# A nanobody against a helical face of a DUF4326 protein

The target was a DUF4326 domain-containing protein from cyanobacteria (Cyanophyceae). Its site was mostly helical, combining tryptophans and aliphatic side chains with basic residues and the end of the chain. All structures and binding outcomes described here were predicted by computer, and none came from an experiment.

Target sequence: MLKVVNGKRSGFIGKDVIYIGRANRYHCLSESVLRNQFVIGSDGNRDEVIEKYRRWLWLQVKAGLNGQNHQVFQEIVIISQLVKASAEIKLACYCVPEKCHGDVIKRCIEWMIESGI

Starting nanobody: EVQLVESGGGVVQPGGSLRLSCAASGFTISIGLSYWYRQAAGIERELIARIDSGDTTTYVDSVKGRFTISRDNSENTMYLQMNSLRAEDTGLYYCAKILIGDEPFSSRKIWGQGTLVTVSS

Computed backbone of the complex, before any changes:
């Protein structure tokens, strides 16, 4: 099972926790390759930023499925495999209960599992 | 129009071999993921073999070491080589393909109509 969680409430670190945000020195977190590079404000409102991330992630996944094995695709595949192994996997961000790029990642992984990818 | 057409099914004795073909039209077989499924009478269709665009193959345990999935990109065709056939391999064999496009996180699975394999003495 795959969940998006607020790391401030549920923790950012753990064997079943994957951080998906930008580097954060206060919480001692390295930047995720899955971070949302699009910024609310300069890249649009929340919905627009999430849609830009959705289109960008899809391009990464399509490239990976066509043999271009990039870091983003590798991370998506690793998460997919962890979820298939019956682990409860938590994608930790700062945004929950607000929607964020974590919801896009969750949908991508669910689609991969449903499709037998 | 996109289409998959299986061929090569037939009647064969136990221990025999058979090579199934899956010809693709309307798209390129080498891109994305391709699959073989089989369906025995009264049983749900089961995945038996898978090949990705990088030629990585996966098989269910019941066919490992006996079946080999492959493809010929110049013929736009994929194959299932079936060796050491057993009575329990009898069934309708389908190829399947996942097609992906511009809409994120969606796909279309297309199926052939199937080819019958009968293993009997």
């Amino acid at each position: 099972m795959l969940k998006v969680v607020n790391g401030k409430r549920s923790g950012f670190i753990g064997k079943d926790v994957i951080y998906i945000g930008r580097a954060n020195r206060y919480h001692c977190l390295s930047e995720s390759v899955l971070r949302n590079q699009f910024v609310i404000g300069s890249d649009g409102n929340r919905d627009e930023v999430i849609e830009k991330y959705r289109r960008w992630l899809w391009l990464q996944v399509k490239a990976g499925l066509n043999g271009q094995n990039h870091q983003v695709f590798q991370e998506i595949v690793i998460i997919s495999q962890l979820v298939k192994a019956s682990a409860e996997i938590k994608l930790a961000c700062y945004c929950v209960p607000e929607k964020c790029h974590g919801d896009v990642i969750k949908r991508c992984i669910e689609w991969m599992i449903e499709s037998g990818i | 129009e996109v289409q998959l057409v299986e061929s090569g099914g037939g009647v064969v004795q136990p221990g025999g071999s058979l090579r199934l073909s899956c010809a693709a039209s309307g798209f390129t077989i080498s891109i994305g993921l391709s699959y073989w499924y089989r369906q025995a009478a009264g049983i749900e269709r089961e995945l038996i073999a898978r090949i990705d665009s990088g030629d990585t193959t996966t098989y269910v345990d019941s066919v490992k070491g006996r079946f080999t999935i492959s493809r010929d990109n110049s013929e736009n065709t994929m194959y299932l080589q079936m060796n050491s056939l057993r009575a329990e391999d009898t069934g309708l064999y389908y190829c399947a393909k996942i097609l992906i496009g511009d809409e994120p996180f969606s796909s279309r699975k297309i199926w052939g109509q199937g080819t019958l394999v009968t293993v009997s003495s």

Residues are numbered sequentially along each chain, not by an antibody scheme.

Initially, the binder's CDR3 laid Ile100, Pro104, Phe105 and Ser107 around target Trp58 and Trp111, while its Asp102 and Glu103 paired with target Lys62 and Arg54. CDR1 and CDR2 reached target Leu65 and Asn66 and the target's tail, Gly116 and Ile117. Each candidate was built from and compared with the reference, the best design up to that point.

## The target's tail and the neighboring helix

The first candidate, Leu33Ile/Tyr35Gln in CDR1, was predicted to be harmless but brought no gain. Gln35 preserved the tyrosine's hydrogen bond to the backbone of target Gly116, whereas Ile33 left target Ile117 and only grazed Leu65. Binder Arg50 also lost its bond to the tail, suggesting some latitude there.

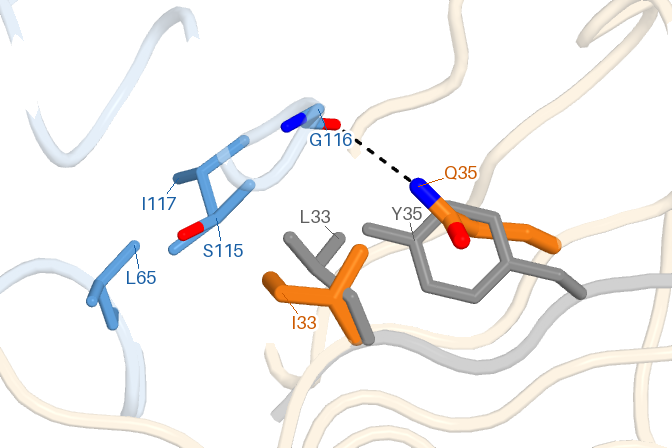
Leu33Ile/Tyr35Gln near target Leu65, Gly116 and Ile117, with old side chains gray, new ones orange and target residues blue. These views use one predicted model apiece and draw its polar contacts as dashes; the text follows the consensus of the predictions, so the two can differ.

Predicted affinity fell with Ser53Gly/Asp102Thr/Ser107Tyr. In CDR2, Gly53 gave up a hydrogen bond to the target Leu65 backbone, and in CDR3, Thr102 lost the salt bridge to target Lys62. Tyr107 lay against target Trp111 and Ser115 without the serine's hydrogen bonds. With polar contacts lost at every site, no single substitution could be blamed.

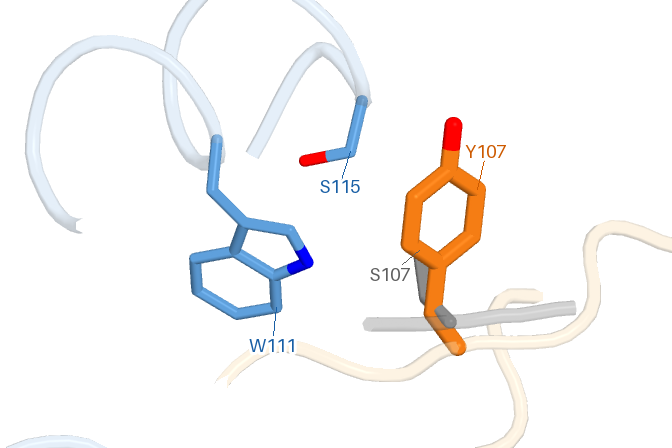
Ser107Tyr beside target Trp111 and Ser115.

Leu33Trp/Arg50Asn/Ser53Asn, spanning CDR1 and CDR2, ranked worse. The large Trp33 reached target Leu65 and Phe73 as well as Ile117, but Asn50 let go of the tail, and Asn53 exchanged the bond to target Leu65 for contact with Gly67. Binder Glu103 also lost its salt bridge. The added hydrophobic contact apparently did not cover these losses.

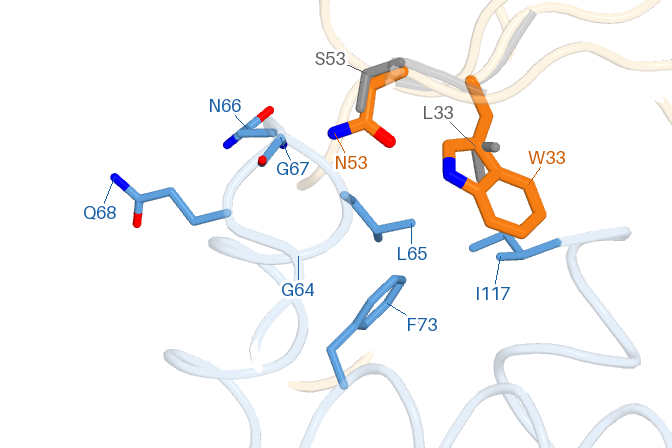
Leu33Trp/Ser53Asn near target Leu65, Gly67, Phe73 and Ile117, with the old binder overlaid on the new pose.

Arg50Lys/Ile98Tyr left predicted affinity about level. Lys50 found no lasting partner, and Tyr98 in CDR3 retained target Ser115 but not Ile117. The nanobody shifted, allowing a main-chain hydrogen bond between its Leu33 and target Ser115, which may have offset the bonds lost at the tail.

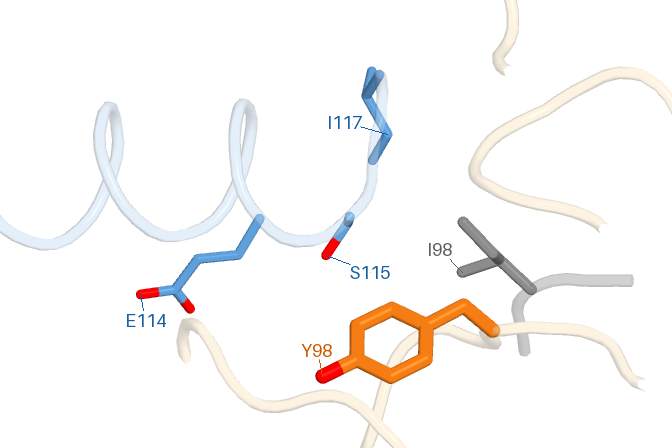
Ile98Tyr with target Glu114, Ser115 and Ile117.

## CDR3 and the tryptophan surface

The CDR3 pair Phe105Leu/Ser107Asn was predicted to destabilize the complex. The phenyl ring had nestled among target Leu57, Trp58, Val104, Cys108 and Trp111. The smaller leucine lost target Leu57 and Val104, although it reached Arg107 and bonded to Trp111 through its backbone. Asn107 kept a hydrogen bond only to target Ser115, and the binder moved. Poorer filling of the hydrophobic patch was one plausible cause.

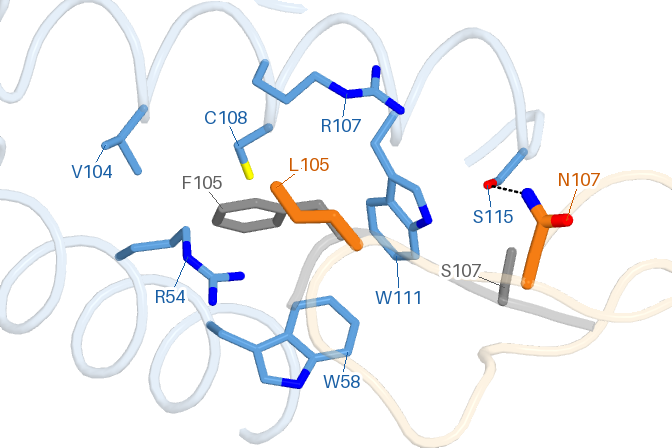
Phe105Leu/Ser107Asn among target Trp58, Val104, Cys108, Trp111 and Ser115.

With Ile31Thr/Ile100Leu/Ser106Thr, predicted affinity rose, and this candidate replaced the starting design as the reference. Leu100 met the same target residues as isoleucine had: Trp58, Lys62, Leu65 and Trp111. Thr31 in CDR1 drew back from target Asn66, Thr106 stayed peripheral, and binder Asp102 lost its salt bridge. These contacts did not explain the gain.

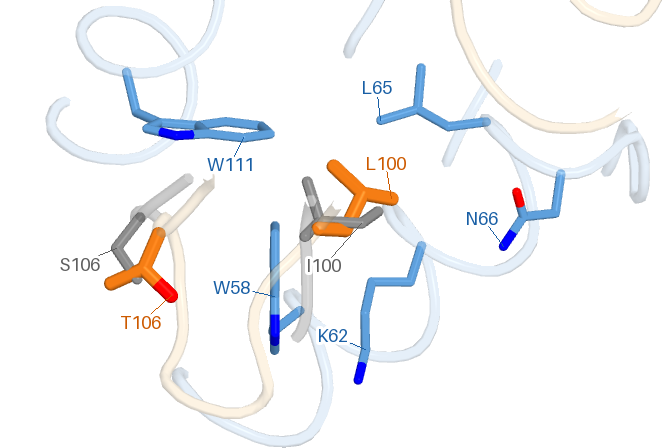
Ile100Leu/Ser106Thr near target Trp58, Lys62, Leu65 and Trp111.

Leu33Ile/Ser53Ala/Leu100Ile ranked alongside the new reference and was not retained. Ile33 added target Leu65 to its contact with Ile117, while Ala53 traded the serine's hydrogen bond for contact with target Asn66. Ile100 kept the leucine's partners, so either isomer seemed to fit.

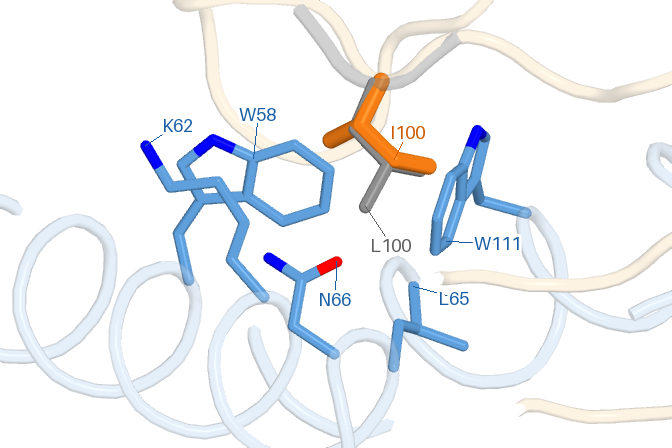
Leu100Ile against target Trp58, Lys62, Leu65 and Trp111.

Thr31Tyr/Arg50Lys/Leu100Ala made little difference to predicted affinity. The short Ala100 no longer reached target Leu65, and Lys50 lost the tail, but Tyr31 spread across target Leu65, Phe73 and Ile117. The binder again repositioned, with its Leu33 backbone bonding to target Ser115. The new contacts could have masked a cost of trimming Leu100.

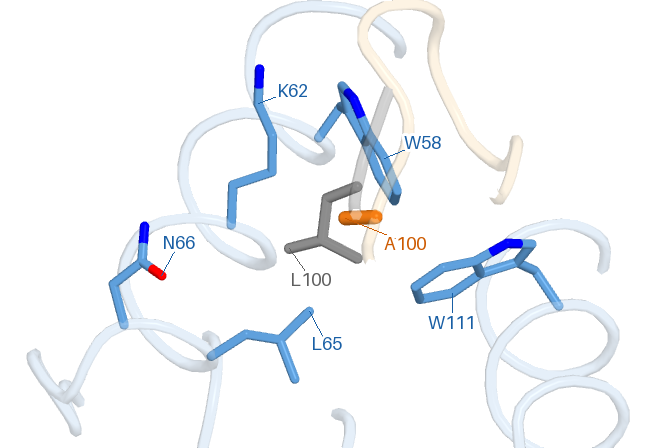
Leu100Ala facing target Trp58, Lys62, Leu65 and Trp111.

## CDR1 and CDR2 around target Leu65

Ser53Gly/Asp55Gly/Ile98Leu was predicted to be helpful and became the reference. Gly53 now bonded to the target Leu65 backbone through its own main chain, perhaps because glycine allowed a close approach. Binder position 55 had no stable contact before or after, and Leu98 kept target Ile117 while leaving Ser115. Binder Leu33 also gained contact with target Leu65. Gly53 had earlier appeared in a poorer candidate, so any benefit could be outweighed or depend on its neighbors.

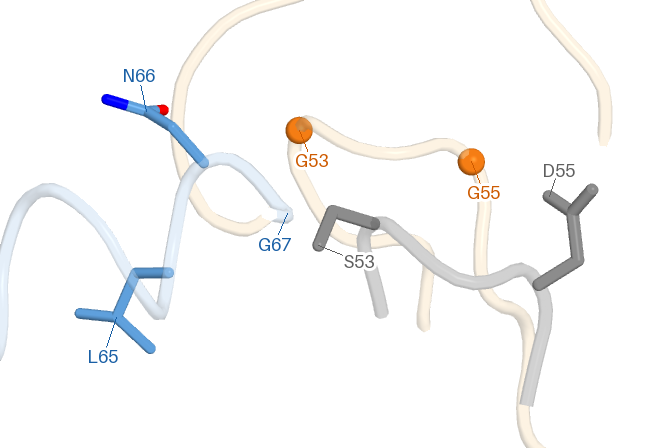
Ser53Gly/Asp55Gly near target Leu65, Asn66 and Gly67.

Gly54Gln/Lys109Tyr was predicted to be neutral, leaving the reference in place. Both binder positions had been marginal. Gln54 in CDR2 now bonded to the target Gly64 backbone and rested against Gly67 and Asn69, while Tyr109 in CDR3 bonded to the target Ser115 backbone. Losses elsewhere, including the salt bridge from binder Glu103, may have cancelled these additions.

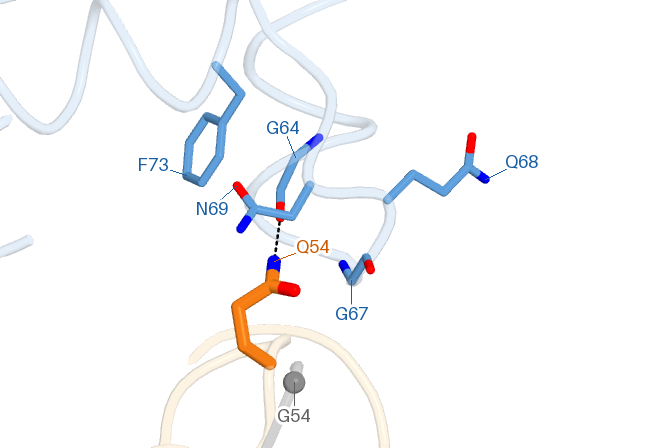
Gly54Gln near target Gly64, Gly67 and Asn69, with the old binder superimposed on the new pose.

Gly32Tyr/Gly53Glu/Ser107Leu, a substitution in each CDR, ranked far worse. Tyr32 replaced a backbone hydrogen bond to target Asn66 with packing against Leu65 and Ile117, both of which binder Leu33 lost. Glu53 abandoned the main-chain bond to target Leu65, and Leu107, lacking a hydroxyl, touched target Trp111 without bonding to it or to Ser115. Bulk at these formerly small positions probably disrupted the close polar fit.

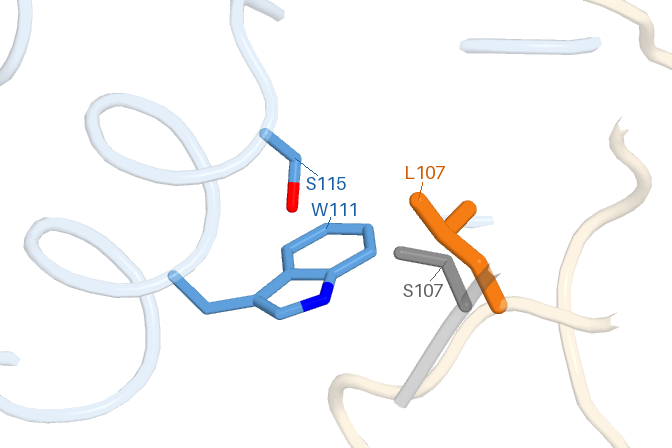
Ser107Leu next to target Trp111 and Ser115.

In CDR1, Gly32Ser/Leu33Val was predicted to stabilize the complex and was carried forward. Ser32 maintained the backbone bond to target Asn66, while the shorter Val33 only brushed target Leu65 and Ile117. Binder Tyr35 gained a bond to the target Ser115 backbone and contact with Gly116. The loop may have settled more favorably, even though binder Arg50 came near the similarly charged target Lys84 and binder Ser107 lost its bond to target Ser115.

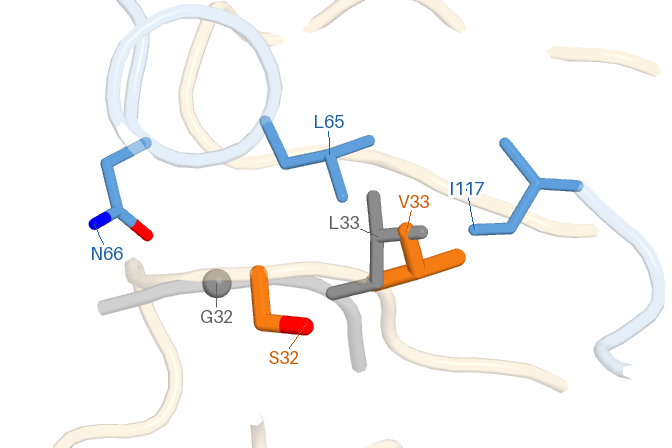
Gly32Ser/Leu33Val beside target Leu65, Asn66 and Ile117.

Gly53Tyr/Ser107Pro made predicted affinity fall sharply. Tyr53 still touched target Leu65, and Pro107 still touched target Trp111, but each lost its predecessor's hydrogen bond. Proline also restricts the backbone, which may have reshaped CDR3. New backbone bonds along that loop evidently did not compensate.

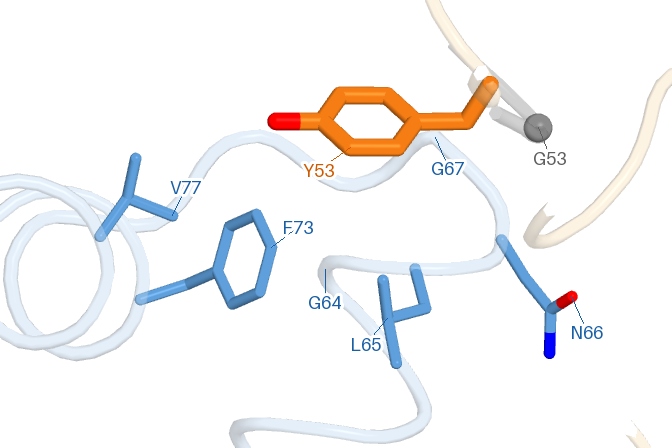
Gly53Tyr among target Leu65, Asn66, Phe73 and Val77.

Ser32Gly/Gly53Ala/Gly54Arg was predicted to be harmful. Gly32 gained a main-chain bond to target Leu65 as Ala53 lost its own, and the binder's new Arg54 reached target Gly67 and bonded to Asn69. Binder Arg50 lost its bond to target Ile117, and binder Leu98 its contact with target Trp111. Since Ala53 had been tolerated in another setting, it could not simply be blamed here.

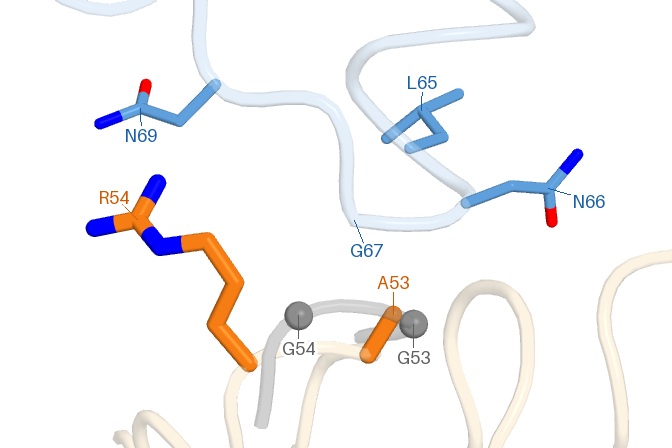
Gly53Ala/Gly54Arg near target Leu65, Asn66, Gly67 and Asn69.

## The CDR3 tip and the basic rim

The CDR3 candidate Leu100Ile/Glu103Arg ranked worse. In the reference, Glu103 formed a salt bridge with target Arg55 and a backbone bond to Trp58. Arg103 made neither, and Ile100 slipped off target Leu65. Given the earlier tolerance of Ile100, the likelier cause was a positive charge placed beside the target's arginines.

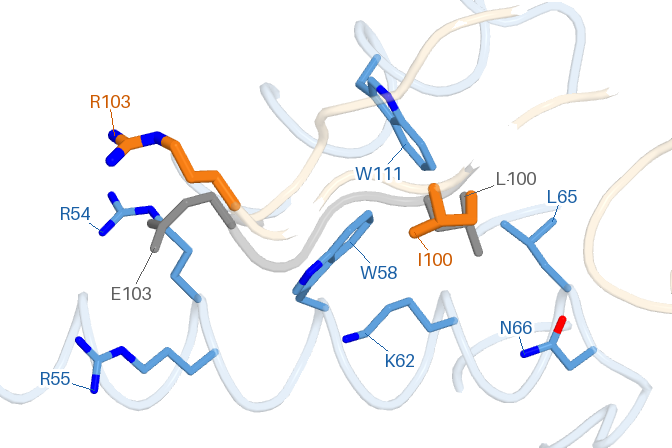
Leu100Ile/Glu103Arg with target Arg54, Arg55, Trp58 and Leu65.

For Thr31Gln/Tyr35His/Pro104Ile, the predicted destabilization was large. Gln31 remained marginal, His35 bonded to the backbone of target Gly116 instead of Ser115, and Ile104 retained the proline's contacts with target Arg54, Arg55 and Trp58. However, binder Gly101 and Asp102 lost their backbone bonds to target Trp58. Proline may have held the loop in shape, though its effect was not isolated.

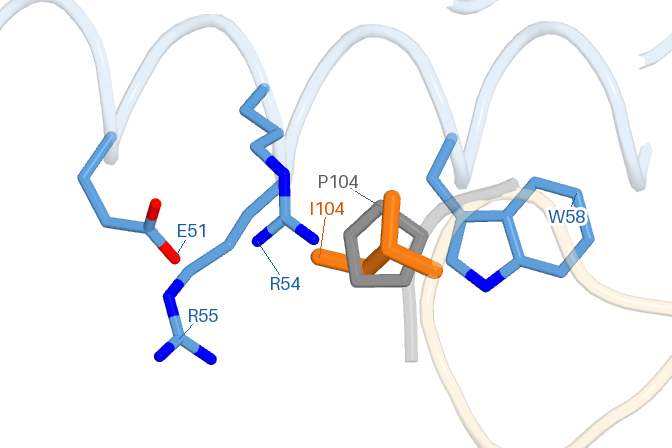
Pro104Ile against target Arg54, Arg55 and Trp58.

Gly101Ser/Phe105Asn lowered predicted affinity. Ser101 kept the backbone bond to target Trp58, but the small, polar Asn105 held only target Cys108 and Trp111, losing Leu57, Trp58 and Val104. Binder Asp102 regained its salt bridge while losing a backbone bond. As with Leu105, reduced coverage of the hydrophobic patch seemed the best explanation.

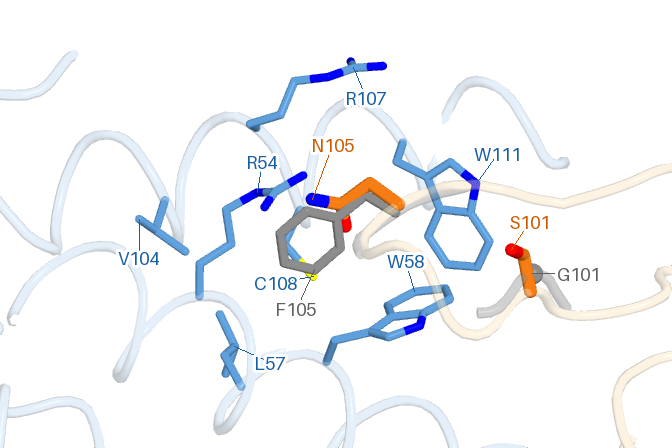
Gly101Ser/Phe105Asn among target Leu57, Trp58, Val104, Cys108 and Trp111.

## The interface as a whole

The best design was the reference established by Gly32Ser/Leu33Val. It carried Ile31Thr/Gly32Ser/Leu33Val/Ser53Gly/Asp55Gly/Ile98Leu/Ile100Leu/Ser106Thr, ranked far better than the start and had a confidently predicted interface.

Final nanobody: EVQLVESGGGVVQPGGSLRLSCAASGFTISTSVSYWYRQAAGIERELIARIDGGGTTTYVDSVKGRFTISRDNSENTMYLQMNSLRAEDTGLYYCAKLLLGDEPFTSRKIWGQGTLVTVSS

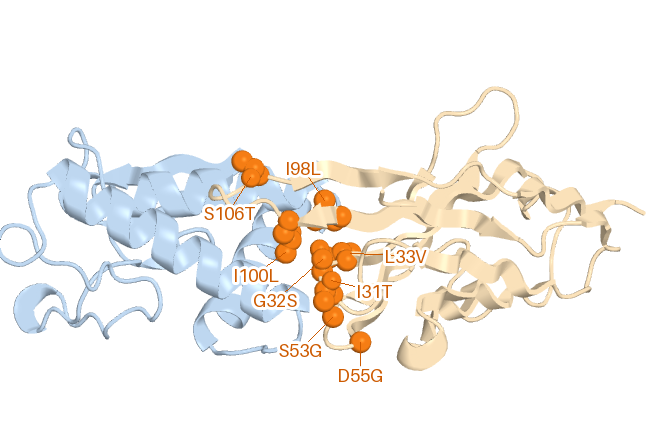
The final complex, with the target pale blue, the binder pale orange and side chains that differ from the start as orange spheres.

Because substitutions always came in groups, the preferences at single positions remained inferences. The predictions favored a CDR3 that covered the target's tryptophan surface with aliphatic Leu98 and Leu100 and aromatic Phe105. They also favored binder Pro104 for loop shape, acidic Glu103 facing the target's arginines, and the small hydroxyl side chain of Ser107 bonding to target Trp111. Every candidate that replaced binder Glu103, Pro104, Phe105 or Ser107 ranked lower.

In CDR1 and CDR2, the predictions favored compact residues at binder positions 32, 33 and 53, with main-chain bonds to target Leu65 and Asn66. Binder Tyr35 and Arg50 held the end of the target chain but seemed more replaceable. The changes to avoid, on this evidence, were bulk at binder positions 32 and 53, a positive charge at 103, and loss of the proline at 104, the ring at 105 or the serine at 107.